# Mutating a nanobody against a Caudoviricetes ATP-grasp protein

The starting design was a 118-residue nanobody (VHH), modelled against a loop-rich surface of an ATP-grasp domain-containing protein from Caudoviricetes.

Target sequence: MKMHFLIMDKYFNEEGFRVMKNYMVQNNISHTSVKPVPVLNIFVPEGVEDYSDASYDKYFDKSVPTMSFGSYALANQLVKEGYTPGGYINENFNIKVQMENWGLNNFLNGTAIFGTLENMTAPDWKRIFIRPVHDTKQMLATVIEKENFDYSLELFRYGKEQGFEIMISEFKDIKAEFRLFIVHGKVVAHSLYKLNGSVCIAPTVPDEIIIKAEELSTIWTPAEAFVMDFAETVDGFKVLEVNNINCAGFYACDIPSIVEAFIK

Starting nanobody: EVQLVESGGRLVRTGGSLRLSCAASGSISNFDSFGWFRQAPGKEREVVALIDTIFRIDWHADFVKGRFTISRDNAKNTVYLQMNSLKPEDTAVYYCAANNFDDLTQYWGQGTQVTVSS

Modelled complex:
Amino acid sequence: MKMHFLIMDKYFNEEGFRVMKNYMVQNNISHTSVKPVPVLNIFVPEGVEDYSDASYDKYFDKSVPTMSFGSYALANQLVKEGYTPGGYINENFNIKVQMENWGLNNFLNGTAIFGTLENMTAPDWKRIFIRPVHDTKQMLATVIEKENFDYSLELFRYGKEQGFEIMISEFKDIKAEFRLFIVHGKVVAHSLYKLNGSVCIAPTVPDEIIIKAEELSTIWTPAEAFVMDFAETVDGFKVLEVNNINCAGFYACDIPSIVEAFIK
Amino acid sequence: EVQLVESGGRLVRTGGSLRLSCAASGSISNFDSFGWFRQAPGKEREVVALIDTIFRIDWHADFVKGRFTISRDNAKNTVYLQMNSLKPEDTAVYYCAANNFDDLTQYWGQGTQVTVSS
Repeated sequence: MKMHFLIMDKYFNEEGFRVMKNYMVQNNISHTSVKPVPVLNIFVPEGVEDYSDASYDKYFDKSVPTMSFGSYALANQLVKEGYTPGGYINENFNIKVQMENWGLNNFLNGTAIFGTLENMTAPDWKRIFIRPVHDTKQMLATVIEKENFDYSLELFRYGKEQGFEIMISEFKDIKAEFRLFIVHGKVVAHSLYKLNGSVCIAPTVPDEIIIKAEELSTIWTPAEAFVMDFAETVDGFKVLEVNNINCAGFYACDIPSIVEAFIK
Repeated sequence: EVQLVESGGRLVRTGGSLRLSCAASGSISNFDSFGWFRQAPGKEREVVALIDTIFRIDWHADFVKGRFTISRDNAKNTVYLQMNSLKPEDTAVYYCAANNFDDLTQYWGQGTQVTVSS
């Protein structure tokens, strides 16, 4: 059975989604443009205007392979409602898990120390990168000067539960950042998106990071499809971040190639 | 912390009118969408009306259509429910709720009691 795509092309109203929609239309690829219903945590086809009995099985068929490109909320709802794959989201989108499986030396933040806001001690680094281990709105990733570390931890603890997990690492300068879309262990699309601290969008990436991403994928993957961001540093190319594929921005990635990766 | 506070619920005679208010405040107060819900004793909570700023939705359930009107004052972060031609079956606790479309968290007020006497 062929994949059915739910896309939030009108909600995001971005060039990447317009390219995706046009490609799907021109090539008769099964898809529905969807929108959220206010407050109700349900997504419906764009043309629906009566919400009194909205449900997923009214509009969509669970026997058809279904996935989304859009918000985390949409992907999460499809998984919760029993659509398969629904979204390529799971507990492996966690920096600690990724570092355990690929090794610290492959990561930009390879000097990582894990702990909680209560038990973290000041490291002997001039500038400290700090972030939550889990994806959360309670705390933003930031860079802290060493002399402000203890004070900043006190501020971050305010209003949070005991045991709030964090990662710290030595701050590292980044020359360039690249995004790779990976499906079934193969890089299917890629883009430069940042150069020397500024937005710079171009489709070409160094072959070295494609090779490295595919090598890491033979060892372990967080999901059958995901996004890997790389940083160029003085020490070479390092994994910067791993994101789910359902919610990732496209930059200059070849969107037809992304879509075609799920059609087999 | 996010807080939604309803006000305006009271006792009203059949055929009367009432306006409910819900003010949003706290760390997130500029929501994409709001809704009014109600729950009568022994019944499940049901949606009454929905409004949003992104798709410009202005929707009312059939059982209140023509009698109730949802509206919003973005400058005050406040949503309203104008209730006309009230009936005894409109008796319920009315709840305000809000969210942002990229977030599954629903924020709820504590409710305001509306009682419609015959």

All structures and binding effects described here were computed, not measured. Numbering runs sequentially along each chain rather than following an antibody scheme.

The nanobody sat over the target loop from Pro38 to Asn41. Its CDR3 hydrogen-bonded to target Val39 and Asn41, its framework Phe37 covered target Val39 and Leu40, and its CDR2 reached target Tyr11, Pro38 and Tyr51. Each variant was made from the template, meaning the best nanobody so far.

## Ala98 to Leu

Ala98, in CDR3, only grazed target Val39. Mutating it to Leu improved predicted binding, and this variant became the template. Leucine made similarly marginal contact with that valine, so the contacts did not explain the gain.

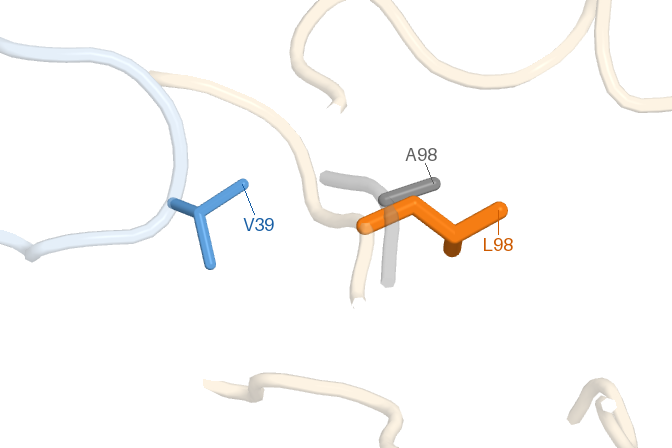
Ala98 to Leu beside target Val39, with the old side chain gray, the new one orange and the target blue. In every panel, a dashed line is a polar contact in that particular model; some don't hold up in repeat predictions, and the text doesn't count them.

## Gly35 to Ile, Ile57 to Trp, Leu104 to His and Gln106 to Leu

Gly35 in CDR1 skirted target Val39, and Ile57 in CDR2 rested on target Pro38. In CDR3, Leu104 lay against target Asn41, Ala73 and Gln77, while Gln106 hydrogen-bonded to the target Val39 backbone.

Predicted binding was sharply reduced, and the variant could not be placed reliably. Leucine cannot make glutamine's side-chain hydrogen bond, which may have contributed, but no mutation was isolated.

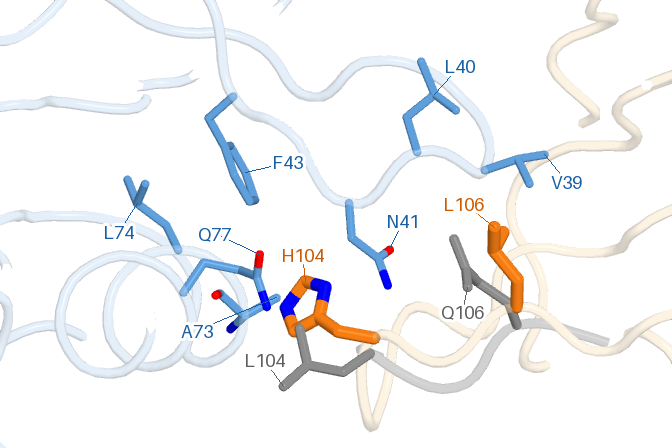
Leu104 to His and Gln106 to Leu, overlaid on the template's pose near target Val39, Asn41, Ala73 and Gln77.

## Leu104 to Gly

Besides touching target Asn41, Ala73 and Gln77, Leu104 made a backbone hydrogen bond to that asparagine. With glycine here, predicted binding was essentially unchanged, and the template was kept.

The bond survived, and new ones joined binder Ser33 to the target Val39 backbone and the binder Asp102 backbone to target Tyr72 and Ala73. Either the leucine side chain contributed little or these bonds offset its loss.

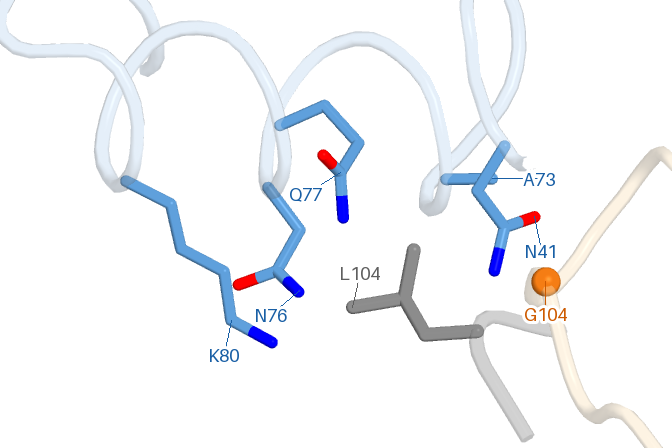
Leu104 to Gly near target Asn41, Ala73 and Gln77.

## Ser33 to Ala, Asn99 to Gln, Asp102 to Trp and Leu104 to Gly

Ser33 in CDR1 touched target Pro38. In CDR3, Asn99 hydrogen-bonded to target Asn41 and the Val39 backbone, Asp102 formed a salt bridge with target Lys137, and Leu104 met target Asn41, Ala73 and Gln77. Together the mutations improved predicted binding, and all were carried forward.

Ala33 and Gln99 preserved their predecessors' contacts, while Gly104 made little contact. Trp102 gave up the salt bridge, settled against target Phe12, Ser71, Tyr72 and Cys247, and formed backbone-to-backbone hydrogen bonds with target Tyr72 and Ala73. Elsewhere, binder Gln106 gained a hydrogen bond to target Asn41. Burying the broad indole ring plausibly helped, although this variant could not apportion credit.

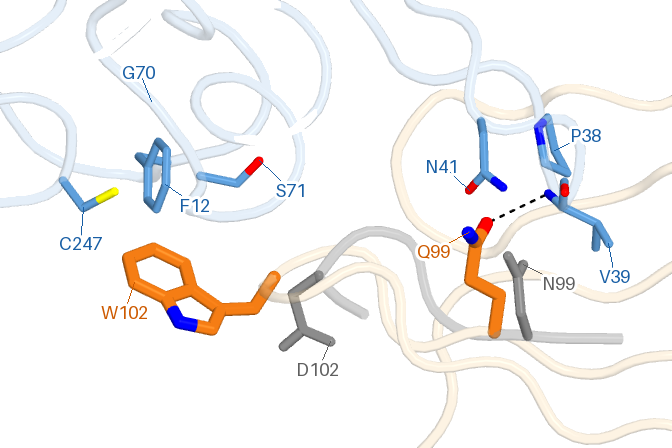
Asp102 to Trp and Asn99 to Gln with target Phe12, Val39, Asn41, Ser71 and Cys247.

## Trp102 to Leu

Trp102 spanned target Phe12, Ser71, Tyr72 and Cys247. Leucine in its place reduced predicted binding and was not adopted.

The backbone hydrogen bonds remained, but the smaller side chain lay against only target Tyr11 and Phe12. Hydrophobic character apparently could not substitute for the indole's reach.

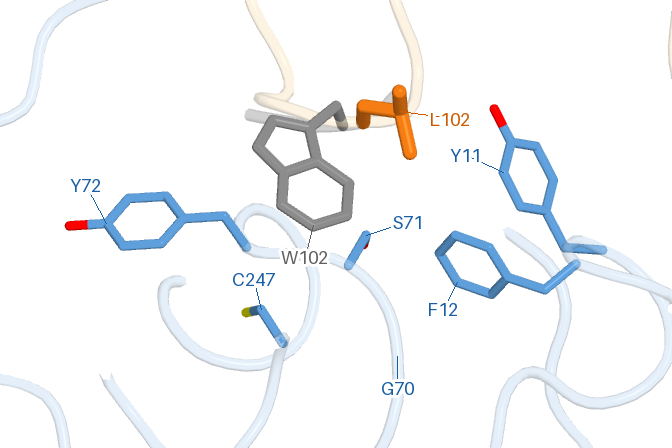
Trp102 to Leu among target Tyr11, Phe12, Ser71, Tyr72 and Cys247.

## Leu50 to Tyr and Trp102 to Tyr

Leu50 in CDR2 leaned on target Pro38 and Leu40, while Trp102 occupied the patch around target Phe12 and Cys247. Predicted binding was greatly reduced with tyrosine at both positions.

No dependable model of the complex emerged. Crowding at position 50 or poorer coverage at 102 could have been responsible.

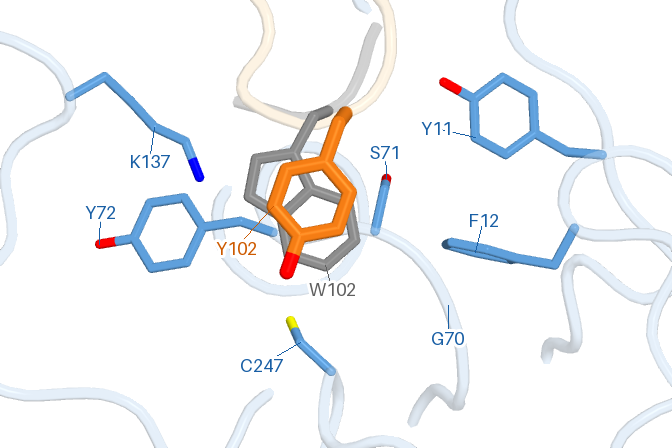
Trp102 to Tyr near target Phe12, Ser71, Tyr72 and Cys247.

## Gly35 to Phe and Ile51 to Lys

Gly35 lightly brushed target Val39, as Ile51 in CDR2 did target Pro38. The pair of mutations strongly reduced predicted binding.

Phe35 pressed against target Val39, and Lys51 found no lasting partner. Binder Asp32 gained a hydrogen bond to target Tyr11, but binder Ala33 and Phe37 lost their contacts with target Pro38 and Leu40, respectively. The new ring may have displaced the target loop, or lysine may have unsettled a normally inward-facing nanobody position.

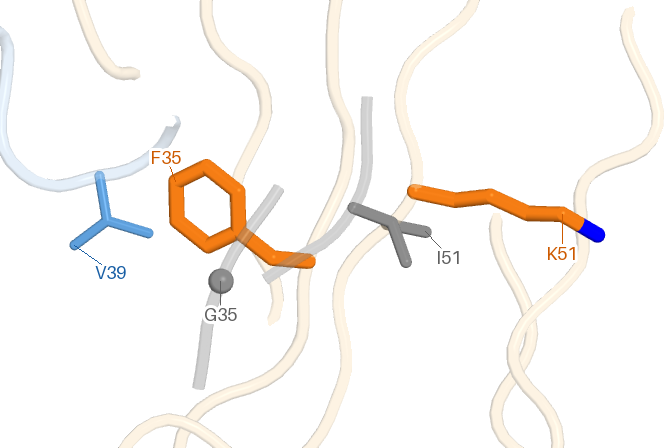
Gly35 to Phe and Ile51 to Lys with target Val39.

## Ile54 to Leu, Phe55 to Asn, Ile57 to Val and Gln99 to Ile

In CDR2, Ile54 touched target Tyr11, Phe55 met target Lys10, Tyr11, Lys35 and Pro36, and Ile57 contacted target Pro38 and Tyr51. Gln99 hydrogen-bonded to target Val39 and Asn41.

Predicted binding was much reduced, leaving the nanobody's placement uncertain. Removing the aromatic ring at 55 and the amide at 99 were both plausible causes, but could not be separated from the other mutations.

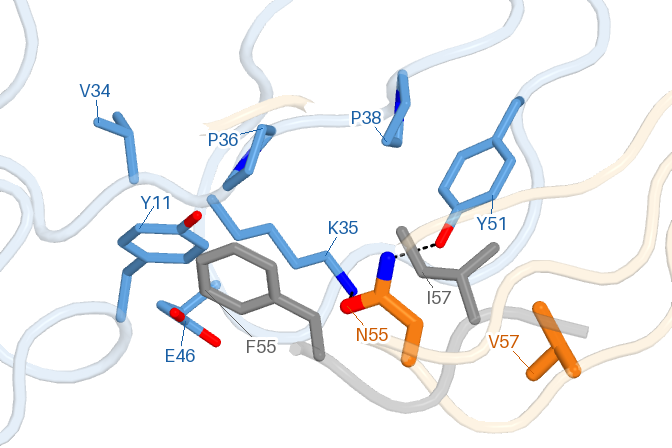
Phe55 to Asn and Ile57 to Val near target Tyr11, Lys35, Pro36, Pro38 and Tyr51.

## Gly35 to Tyr and Phe55 to Tyr

Gly35 sat at the edge of target Val39, and Phe55 lay across target Lys10, Tyr11, Lys35 and Pro36. This variant showed a large reduction in predicted binding.

Tyr55 hydrogen-bonded to target Glu46, and Tyr35 contacted target Val39. As with phenylalanine at 35, binder Ala33 and Phe37 came away from target Pro38 and Leu40. The repeated pattern suggested that a ring here kept the target loop from seating.

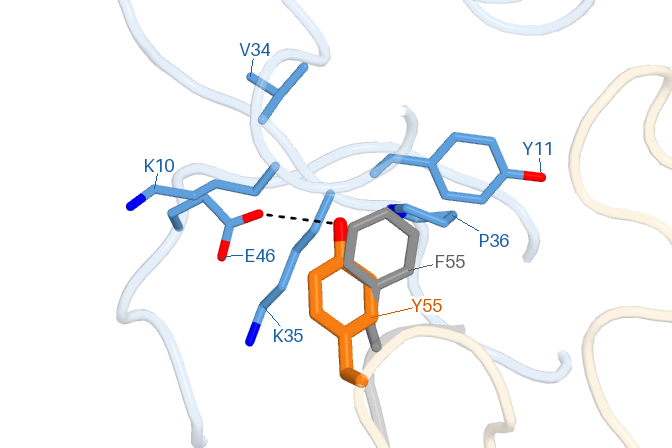
Phe55 to Tyr with target Lys10, Tyr11, Lys35, Pro36 and Glu46.

## Trp102 to Ile

The template's Trp102 covered target Phe12, Ser71, Tyr72 and Cys247. Predicted binding was reduced with isoleucine, so tryptophan stayed.

Like leucine, isoleucine kept the backbone bonds and touched target Tyr11 and Phe12, but left the rest of the patch. This supported a preference for a large, flat side chain.

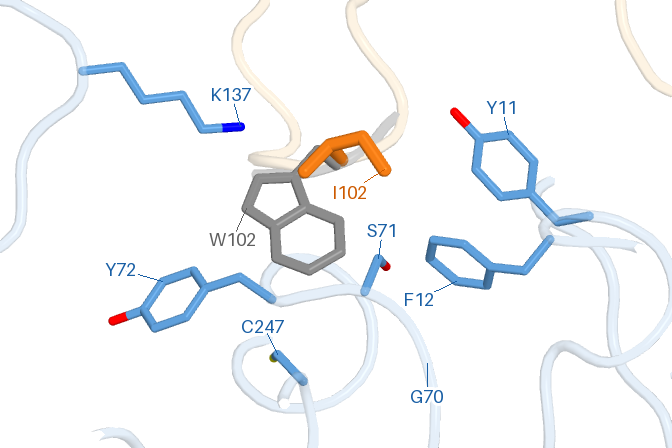
Trp102 to Ile among target Tyr11, Phe12, Ser71, Tyr72 and Cys247.

## Trp59 to Glu and Gln99 to Lys

Trp59 in CDR2 rested against target Tyr51 and Ser52, and Gln99 bonded to target Asn41 and the Val39 backbone. Introducing both charges severely reduced predicted binding.

The resulting complex was too uncertain to interpret. Glutamate removed an aromatic surface, and lysine's side chain, unlike an amide, cannot accept hydrogen bonds. Either could have mattered.

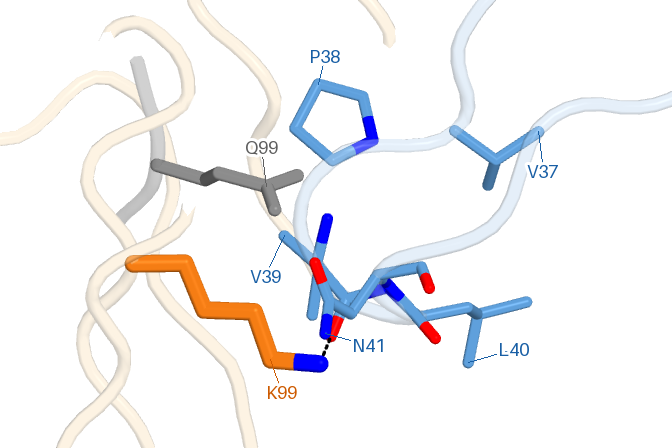
Gln99 to Lys beside the target stretch from Val37 to Asn41.

## Ala33 to Ile, Gly35 to Glu, Ile51 to Thr and Asp52 to Pro

Ala33 sat against target Pro38, which binder Ile51 and Asp52 only skimmed, and Gly35 bordered target Val39. Predicted binding was heavily reduced, with no reliable bound arrangement.

Added bulk and charge beside the nonpolar target loop may have hurt, as might a proline constraining CDR2.

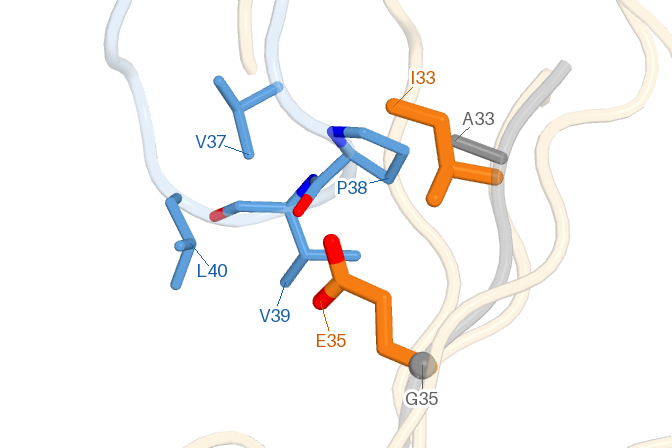
Ala33 to Ile and Gly35 to Glu, overlaid on the template's pose beside target Val37 to Leu40.

## Asp103 to Glu

Asp103 in CDR3 made glancing contact with target Tyr72 and Ala73. Lengthening it to glutamate left predicted binding about the same, and the template stood.

Glu103 remained peripheral, near target Ala73 and Lys137, while target Asn41 traded a hydrogen bond with binder Gln106 for one with Gly104. Keeping the same charge at the rim probably altered little.

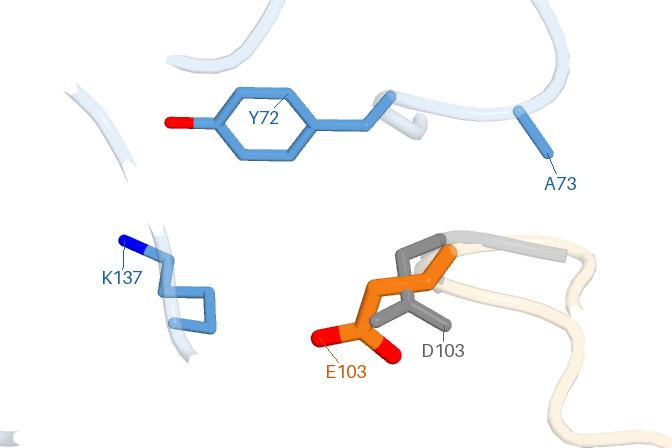
Asp103 to Glu near target Tyr72, Ala73 and Lys137.

## Phe55 to Tyr

Phe55, which contacted target Lys10, Tyr11, Lys35 and Pro36, was now mutated alone. Predicted binding was effectively unchanged, and the mutation was not retained.

Tyrosine kept the same partners, so its hydroxyl seemed to add little. This pointed to Gly35 to Tyr as the likely liability in the earlier pairing.

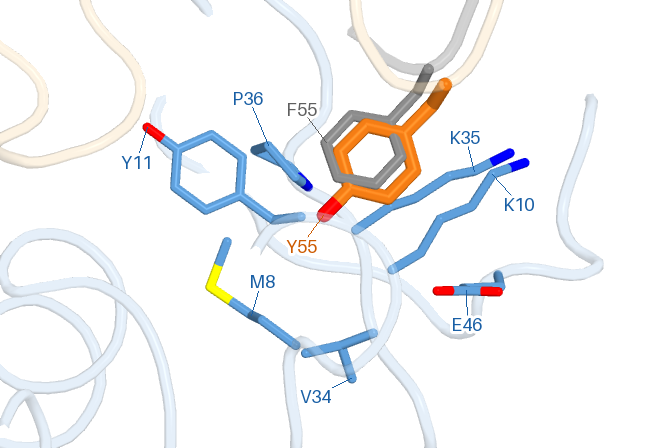
Phe55 to Tyr beside target Lys10, Tyr11, Lys35 and Pro36.

## Phe34 to Tyr and Phe55 to Arg

Phe34 in CDR1 had only faint contact with target Pro38 and Val39, while Phe55 covered target Lys10, Tyr11, Lys35 and Pro36. Predicted binding improved, and both mutations entered the template.

Tyr34 stayed marginal. Arg55 lay along target Lys10 and Tyr11 and formed a salt bridge with target Glu46. Binder Asp52 gained a hydrogen bond to target Tyr11, although binder Ile57 lost its packing against target Pro38 and Tyr51. Arginine's nonpolar stem and charged tip plausibly suited this mixed surface, but neither mutation was tested alone.

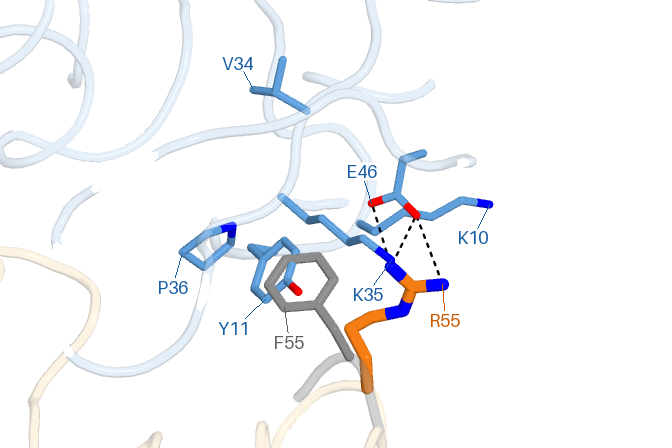
Phe55 to Arg with target Lys10, Tyr11 and Glu46.

## The final design and what the target wants

The best design carried Ser33 to Ala, Phe34 to Tyr, Phe55 to Arg, Ala98 to Leu, Asn99 to Gln, Asp102 to Trp and Leu104 to Gly. Its predicted binding was greatly improved over the start, and its interface was modelled with confidence.

Final nanobody: EVQLVESGGRLVRTGGSLRLSCAASGSISNFDAYGWFRQAPGKEREVVALIDTIRRIDWHADFVKGRFTISRDNAKNTVYLQMNSLKPEDTAVYYCALQNFWDGTQYWGQGTQVTVSS

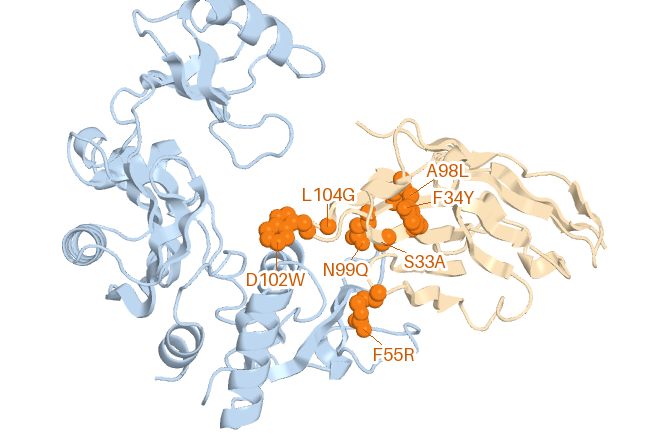
The final complex, with the target pale blue, the nanobody pale orange and side chains that differ from the start as orange spheres.

The predictions favored a nonpolar cradle for target Pro38, Val39 and Leu40, built from binder Ala33, Phe37, Val47, Leu50, Ala97, Phe101 and Trp108, flanked by binder Ile54 on target Tyr11 and binder Trp59 on target Tyr51. Neutral amides at binder positions 99 and 106 bonded to the central loop's backbone in every template.

At binder position 102, they favored tryptophan over smaller aliphatic residues for reaching target Phe12, Ser71 and Cys247. They also favored Arg55 facing target Glu46, at least alongside binder Tyr34, and leucine at 98 for reasons that remained unclear. Positions 103 and 104 tolerated glutamate and glycine, respectively.

The predictions argued against shrinking Trp102 or filling the space at Gly35. Every variant that replaced this glycine or removed the amide at 99 had far weaker predicted binding, although each also carried other mutations.